# A minibinder against a MarR family regulator

The starting design is a 70-residue minibinder that lays two helices against a helical surface of its target, a MarR family transcriptional regulator from Pseudomonadota. All structures and binding effects here are computed, not measured.

Target sequence: MEQQSSFSPTEQRLAVTAEHYPAFPAHKALLSRLIRHVQKAIQDQANASLRQWDLALPEYNALMMLYGTPDRKLTASALADAAGEKSANVTRLTNGLVARGLIARADGGSDRRVVYLSLTAEGIRTLESLLPAMSALVLQQTSRLEADEHAELERLLKKVLAGIEA

Starting design: MSAQEIFQFLVEQVVQVIVRLSESGEASDEELERLAERQTEVARRLFGDDKAEQFRAIMEALLERLRAQR

The two are predicted to dock like this:
Amino acid sequence: MEQQSSFSPTEQRLAVTAEHYPAFPAHKALLSRLIRHVQKAIQDQANASLRQWDLALPEYNALMMLYGTPDRKLTASALADAAGEKSANVTRLTNGLVARGLIARADGGSDRRVVYLSLTAEGIRTLESLLPAMSALVLQQTSRLEADEHAELERLLKKVLAGIEA
Amino acid sequence: MSAQEIFQFLVEQVVQVIVRLSESGEASDEELERLAERQTEVARRLFGDDKAEQFRAIMEALLERLRAQR
Repeated sequence: MEQQSSFSPTEQRLAVTAEHYPAFPAHKALLSRLIRHVQKAIQDQANASLRQWDLALPEYNALMMLYGTPDRKLTASALADAAGEKSANVTRLTNGLVARGLIARADGGSDRRVVYLSLTAEGIRTLESLLPAMSALVLQQTSRLEADEHAELERLLKKVLAGIEA
Repeated sequence: MSAQEIFQFLVEQVVQVIVRLSESGEASDEELERLAERQTEVARRLFGDDKAEQFRAIMEALLERLRAQR
């Protein structure tokens, strides 16, 4: 059996769309649809692994955003912006993480209007205990790419992103 | 990386985490057992039942050794 991917039905639908509306840029749209399909597959696998730690992907992403700073902290506004973003959802997310003892709040010292969020010791411990699993997942997800293919894909995705953000 | 290499990476990293937590006293034996169980289920999802049972055996041997050192 030729391995039919879960994307084949979308390829078929794009072909039919171009038959109905010949001006439709099906080969360009295929790229957009493929990116979204891959993102969903990555997300579903991450959620499945994170369930072992009773974490949802938005919670994991928030913890990783803090971990990815030198001091393991960000302003609440920076975290909300990076998390992409309904502010009521971000507020509930961070309140939940504080209640679980994984992050802590502090004021900004001289500017009390600034609220900082930081990983607690328990937050660091939890994150570091699950990182082997998430690291193995990322390695598996990218395992079919040679190093030059990985570098080229990264370059091309950034080029697409730059066009969108211009 | 091959599937075997990624499996070995997972084993090595989990061993390092468990040893660090055991030596620091940050985790009880029960917490270390739970972590090993969580990671075994990850190994099952990523590599299948045979690799998961291999991973479990490695974890059981590690945990037994660490308990004996206390």

Target residues are always labelled as such; all others are the binder's. Along helix 1, I6, F9 and L10 surround target A136, while L10, Q13, V14 and V17 enclose target P132. R20 forms a salt bridge with target E128, and L21 meets target R125. On helix 2, L35, R38, Q39 and V42 gather around target W53, and L46 reaches target A136, L137 and Q140.

Each candidate is built from and compared with the template, the best design so far.

## Helix 1 and the end of helix 2

Here is the call for Q13V: predicted binding is sharply down. Q13 rests against target P132, whereas the valine candidate cannot be placed reliably on the target. A short, β-branched side chain may suit this helical site poorly, but no dependable contacts are available to confirm that.

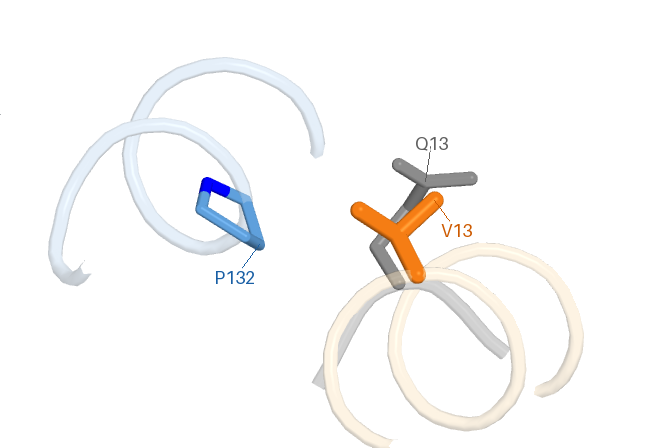
Q13V beside target P132, with the old side chain in gray, the new one in orange and the target in blue. Each close-up shows one of several predicted models, with close polar atoms joined by dashes; the discussion ignores those that don't recur across predictions.

The I6Y/V42M variant is expected to lose much of its affinity for the target. In the template, I6 touches target A136, L139 and Q140, and V42 touches target W53 and A133. The candidate's binding mode is uncertain. Larger side chains could crowd the interface, though neither mutation can be singled out.

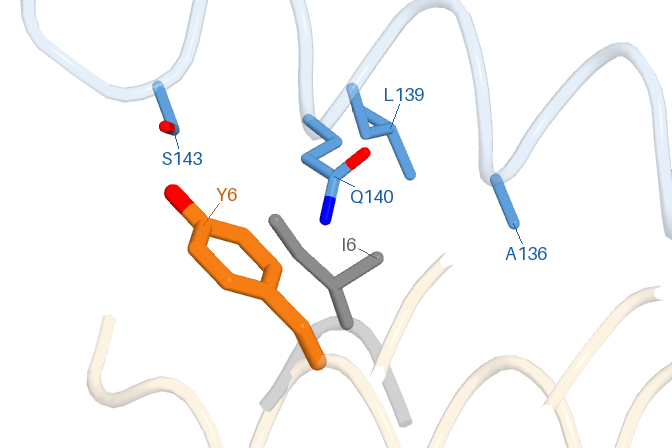
I6Y, with the variant laid onto the earlier design's pose, near target A136, L139, Q140 and S143.

The likely effect of L46P is that modelled binding gets far weaker. Proline still touches target Q140, but loses the backbone hydrogen bond to it and leucine's contacts with target A136 and L137. Nearby, R45 stops packing against target A48 and V42 picks up target Q52. Proline may distort the end of helix 2.

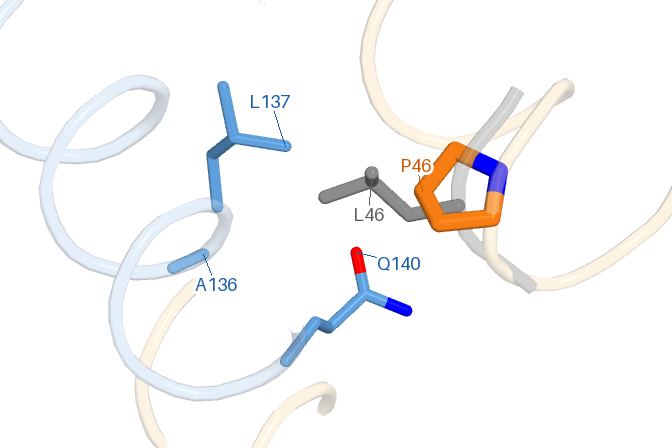
L46P with target A136, L137 and Q140.

By the model's reckoning, the Q8E/V17I variant is a weaker binder than the template. Position 8 makes no lasting target contact before or after. Isoleucine at 17 keeps target P132 but gives up target S129, and F9 loses target A136. This points toward V17I, although the pair alone cannot settle it.

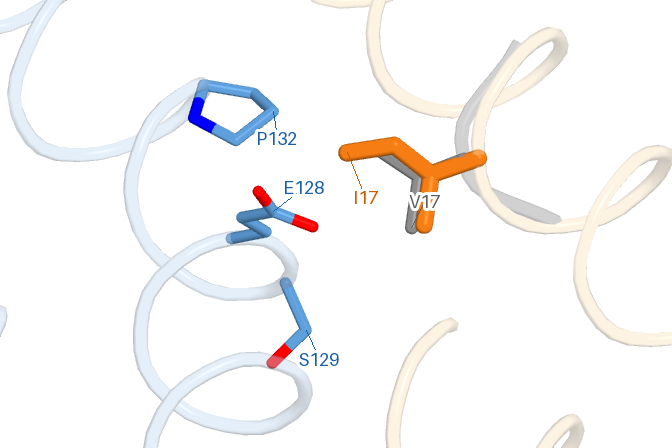
V17I with target E128, S129 and P132.

I6T on the target: probable impairment, as computed. Isoleucine spans target A136, L139 and Q140, while threonine reaches only target A136. The smaller, more polar side chain presumably leaves part of this patch uncovered.

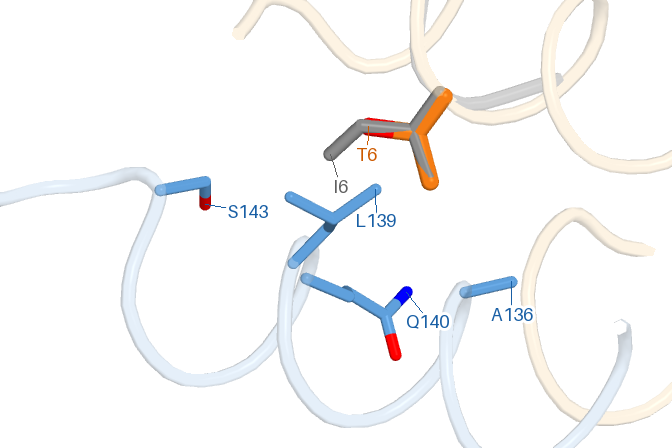
I6T with target A136, L139, Q140 and S143.

Bottom line on F9N: poorer predicted binding. The phenyl ring lies across target S135, A136 and L139, whereas asparagine only grazes target L139. As at position 6, a helical turn away, the likely cost is lost nonpolar surface.

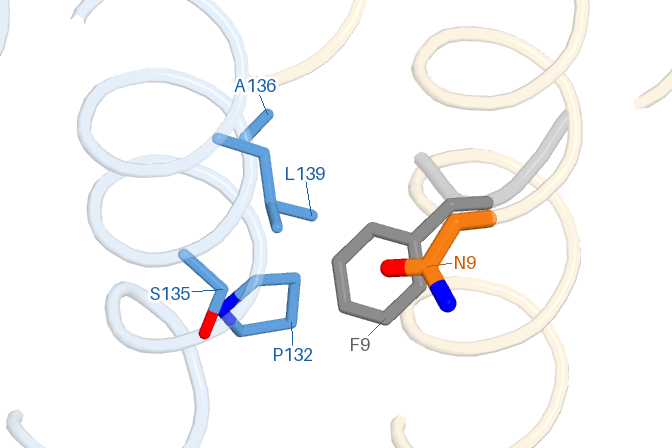
F9N with target P132, S135, A136 and L139.

## Position 46 and the surface near target Q140

Here is the call for L46R: computed binding is far down. Leucine's seat against target A136, L137 and Q140 gives way to a complex with no trustworthy arrangement. Burying a charge on this largely nonpolar surface is a plausible cause.

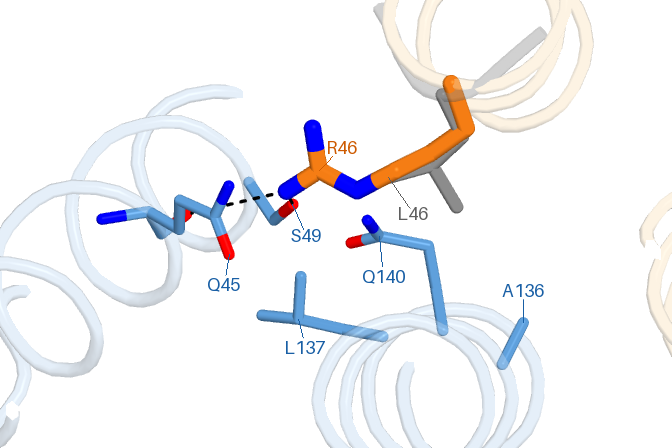
L46R with target Q45, S49, A136, L137 and Q140.

The L46M variant is predicted to gain affinity for the target. Methionine keeps target A136 and Q140, including the backbone hydrogen bond, but drops target L137. The contacts alone do not explain the gain; a flexible nonpolar chain may simply settle more comfortably here. L46M enters the template.

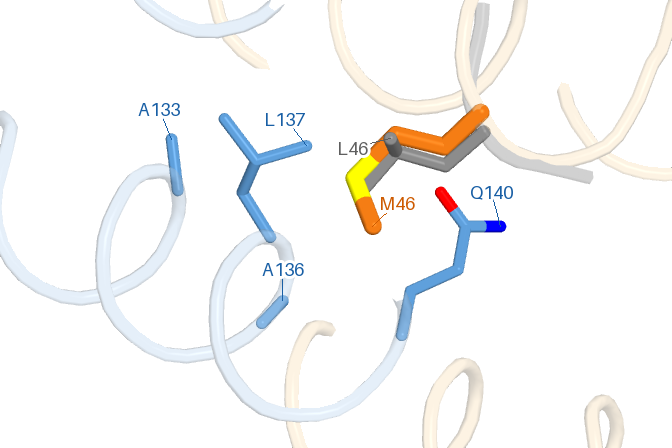
L46M with target A133, A136, L137 and Q140.

The likely effect of L10F/M46R is that modelled binding gets much weaker. F10 adds target A133 to leucine's contacts with target P132 and A136. R46 hydrogen-bonds to target S49 and touches target L137 and Q140, but both it and F9 lose target A136. The earlier L46R result makes arginine the main suspect, without clearing F10.

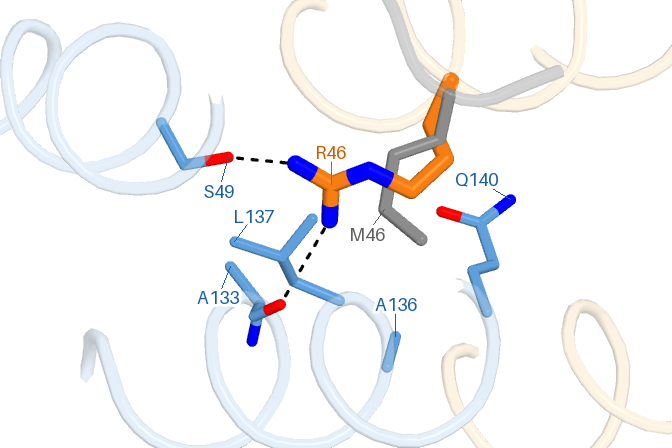
M46R with target S49, A133, A136, L137 and Q140.

## Around target E128 and S129

By the model's reckoning, V17W/L35S binds more weakly than the template. Tryptophan keeps target S129 but trades target P132 for target E128. Serine loses leucine's hold on target W53 and S129. Either the shift on helix 1 or the gap on helix 2 could be responsible.

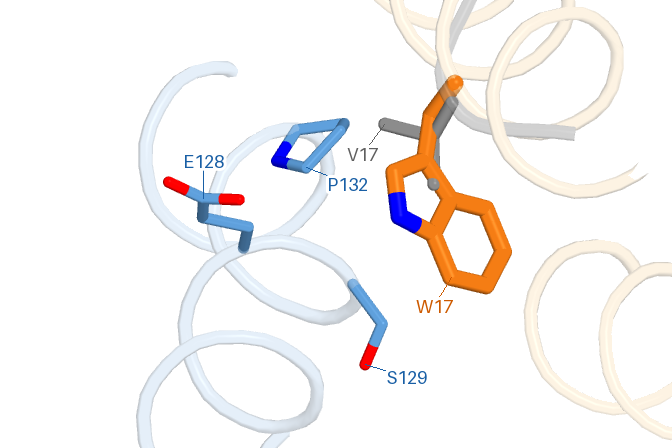
V17W with target E128, S129 and P132.

L21Y/R38K on the target: probable improvement in predicted binding. Tyrosine preserves the contact with target R125 and adds a hydrogen bond to target E128, which leucine's side chain cannot make. Lysine stays against target Q52 and W53 without arginine's hydrogen bond to the target Q52 backbone, and V17 loses target S129. The tyrosine bond is an appealing explanation, but neither mutation is tested alone. Both join the template.

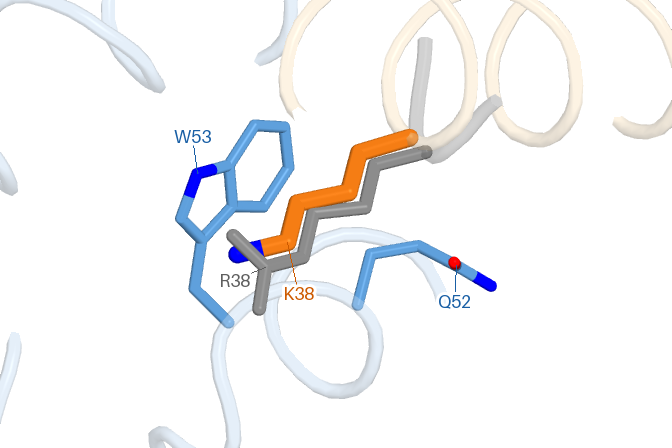
R38K with target Q52 and W53.

## The interface margins and the face of helix 2

Bottom line on Q8E: predicted binding is essentially unaffected. Neither side chain at this helix 1 position engages the target steadily. A template salt bridge between E31 and target R125 disappears at no evident cost. Though the template has changed, this result strengthens the suspicion that V17I caused the earlier loss. Q8E is not kept.

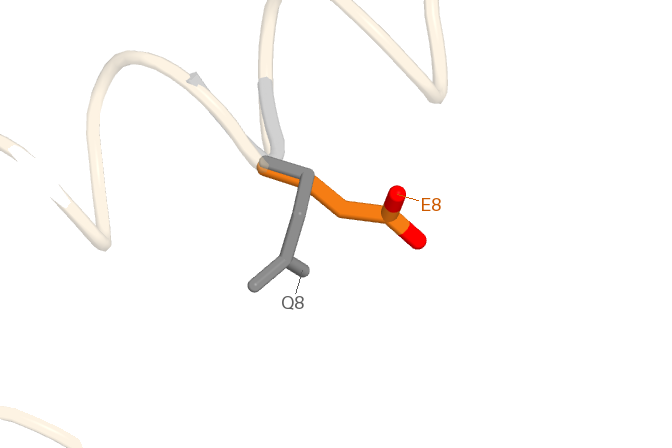
Q8E, with no target residue close enough to be drawn.

Here is the call for E41H/M46N: computed binding is down. Histidine turns a glancing contact with target Q52 into packing and a hydrogen bond. Asparagine keeps the interactions with target Q140 but loses target A136, and the E31 salt bridge is absent. The result fits a nonpolar preference at position 46, although H41 may contribute.

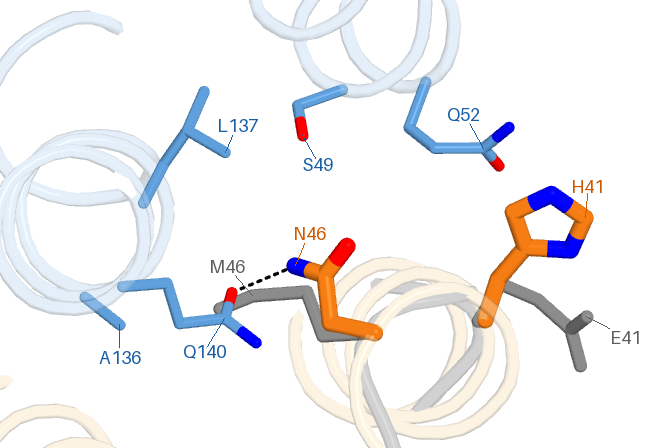
M46N and E41H with target S49, Q52, A136, L137 and Q140.

The A3N/L35I variant is expected to keep roughly the template's affinity. Position 3, previously without a steady partner, hydrogen-bonds to target Q140. Isoleucine touches target S129, as leucine does in this template. M46 gains target L137 while E31 loses its salt bridge. These changes bring no net benefit, and the template stands.

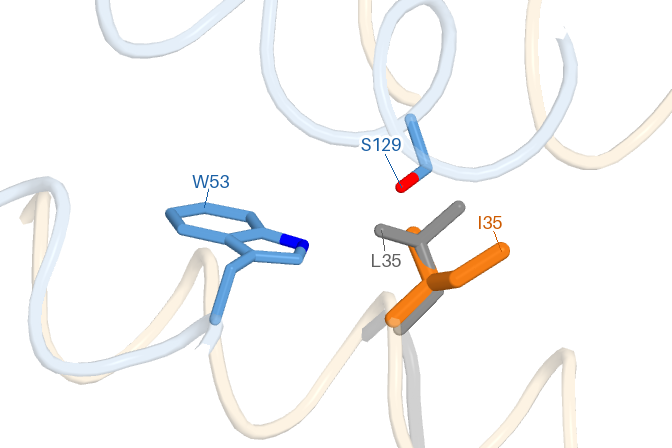
L35I with target W53 and S129.

The likely effect of A3N/R45Q is that modelled binding gets neither stronger nor weaker. N3 again bonds to target Q140. Glutamine reproduces arginine's packing against target A48 and the hydrogen bond to its backbone, suggesting that the charge is dispensable. L35, E41 and M46 gain target W53, Q52 and L137, respectively, and the E31 bridge goes. Neither mutation is kept.

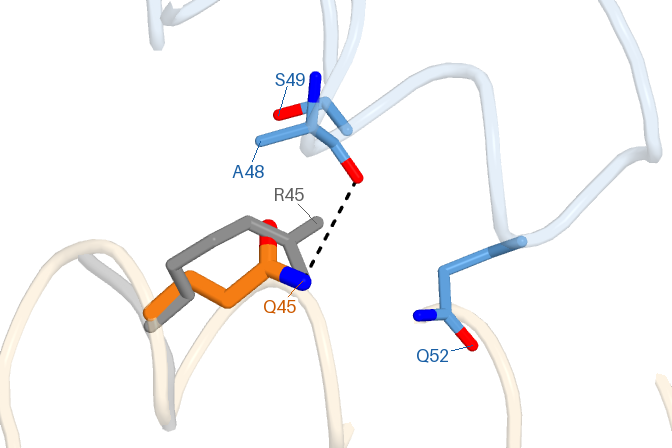
R45Q with target A48, S49 and Q52.

## Between target P132 and W53

By the model's reckoning, Q13F/E26F is a far weaker binder than the template. F13 extends from target P132 to target L131 and S135. In the loop, F26 exchanges a backbone hydrogen bond to target R125 for packing against target I124 and R125, and the E31 bridge is lost. Broader contact does not help. Together with Q13V, this hints that position 13 prefers glutamine to hydrophobic residues, though E26F may share the blame.

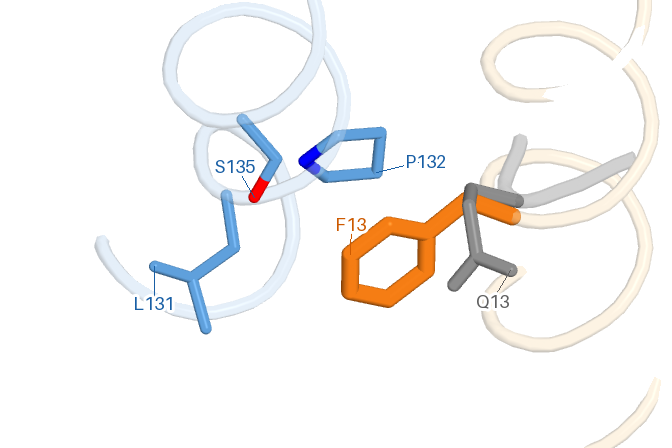
Q13F with target L131, P132 and S135.

L35I/Q39N on the target: probable improvement, as computed. I35 retains target S129, and N39, like glutamine, lies against target W53 and hydrogen-bonds to the target S129 backbone. E41 gains target Q52, while E31 loses its bridge and sits near the like-charged target E122. Since L35I was neutral alongside A3N, the shorter amide may be what helps, but it is not isolated and the contacts show no clear cause. Both mutations enter the template.

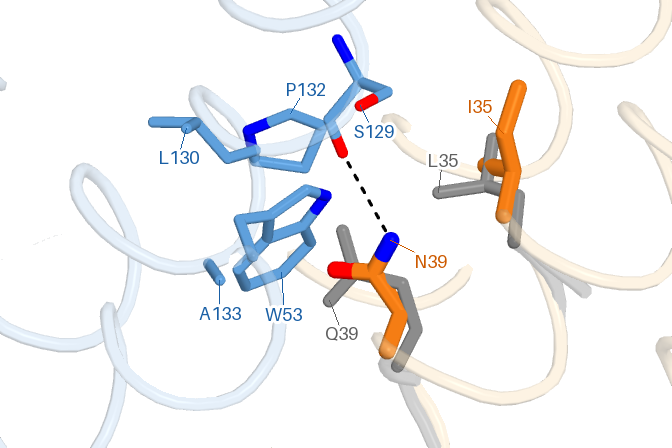
Q39N and L35I with target W53, S129, L130, P132 and A133.

## The ends of the interface

Bottom line on R45L: predicted binding is about the same. Leucine remains against target A48 without the hydrogen bond to its backbone, and V42 gains target S49. Neither the charge nor that bond appears essential. The template keeps R45.

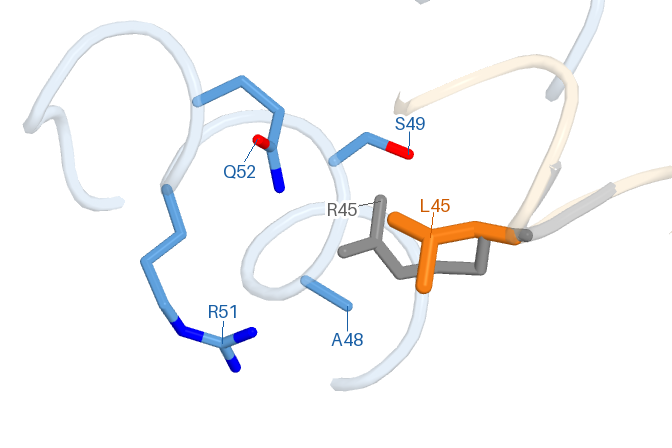
R45L with target A48, S49, R51 and Q52.

Here is the call for M1F/Y21R: predicted binding is down. At the N-terminus, phenylalanine touches target L139 as methionine does. R21 stays against target R125 and bonds to its backbone, while a salt bridge replaces tyrosine's packing and hydrogen bond with target E128. E31 also leaves target E122. These seemingly favorable changes do not explain the loss; the tyrosine ring may matter, or F1 may carry a cost. Neither is kept.

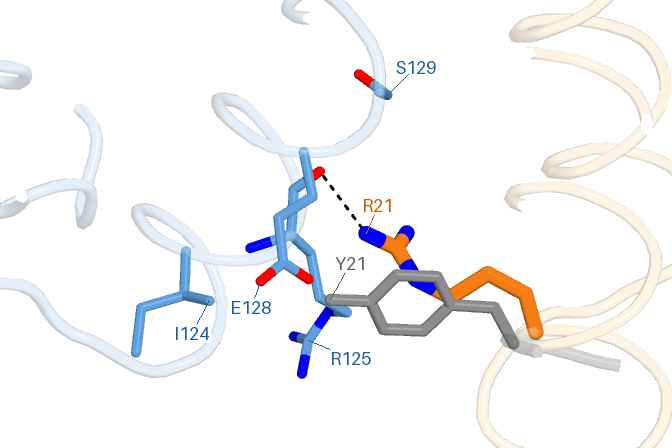
Y21R with target I124, R125, E128 and S129.

## The whole interface

The best design carries L21Y, L35I, R38K, Q39N and L46M. It is predicted to bind far better than the start, with a confidently modelled interface.

Final design: MSAQEIFQFLVEQVVQVIVRYSESGEASDEELERIAEKNTEVARRMFGDDKAEQFRAIMEALLERLRAQR

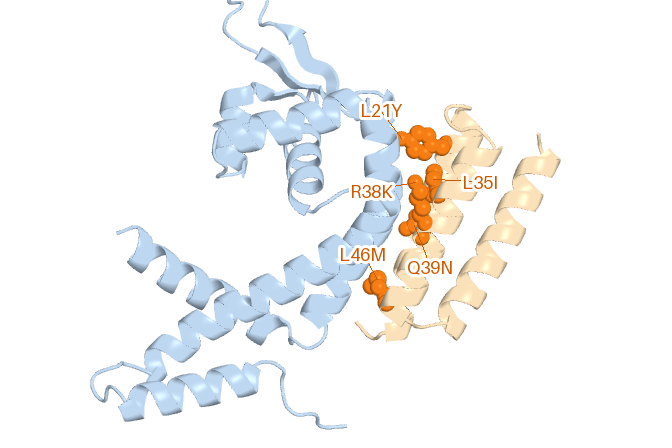
The final complex, with the target in pale blue, the binder in pale orange and side chains that differ from the start as orange spheres.

The predictions favor nonpolar cover around target A136, L139 and Q140, supplied by I6, F9, L10 and M46. Small polar residues at 6 or 9 weaken modelled binding. At 46, methionine is preferred to leucine, while proline, arginine and probably asparagine are best avoided. Around target P132, the predictions favor keeping glutamine at 13 and, less certainly, a compact valine at 17.

Near target R125 and E128, the favored arrangement is a hydrogen-bonding aromatic at 21 beside the R20 salt bridge. Around target W53 and S129, it is nonpolar I35 and V42, lysine at 38 and a short amide at 39, although the evidence at these positions comes from paired mutations. Positions 3, 8 and 45 appear tolerant of the changes tried. Overall, the predictions favor side chains of fitting size and polarity, and extra bulk or another hydrogen bond does not guarantee a gain.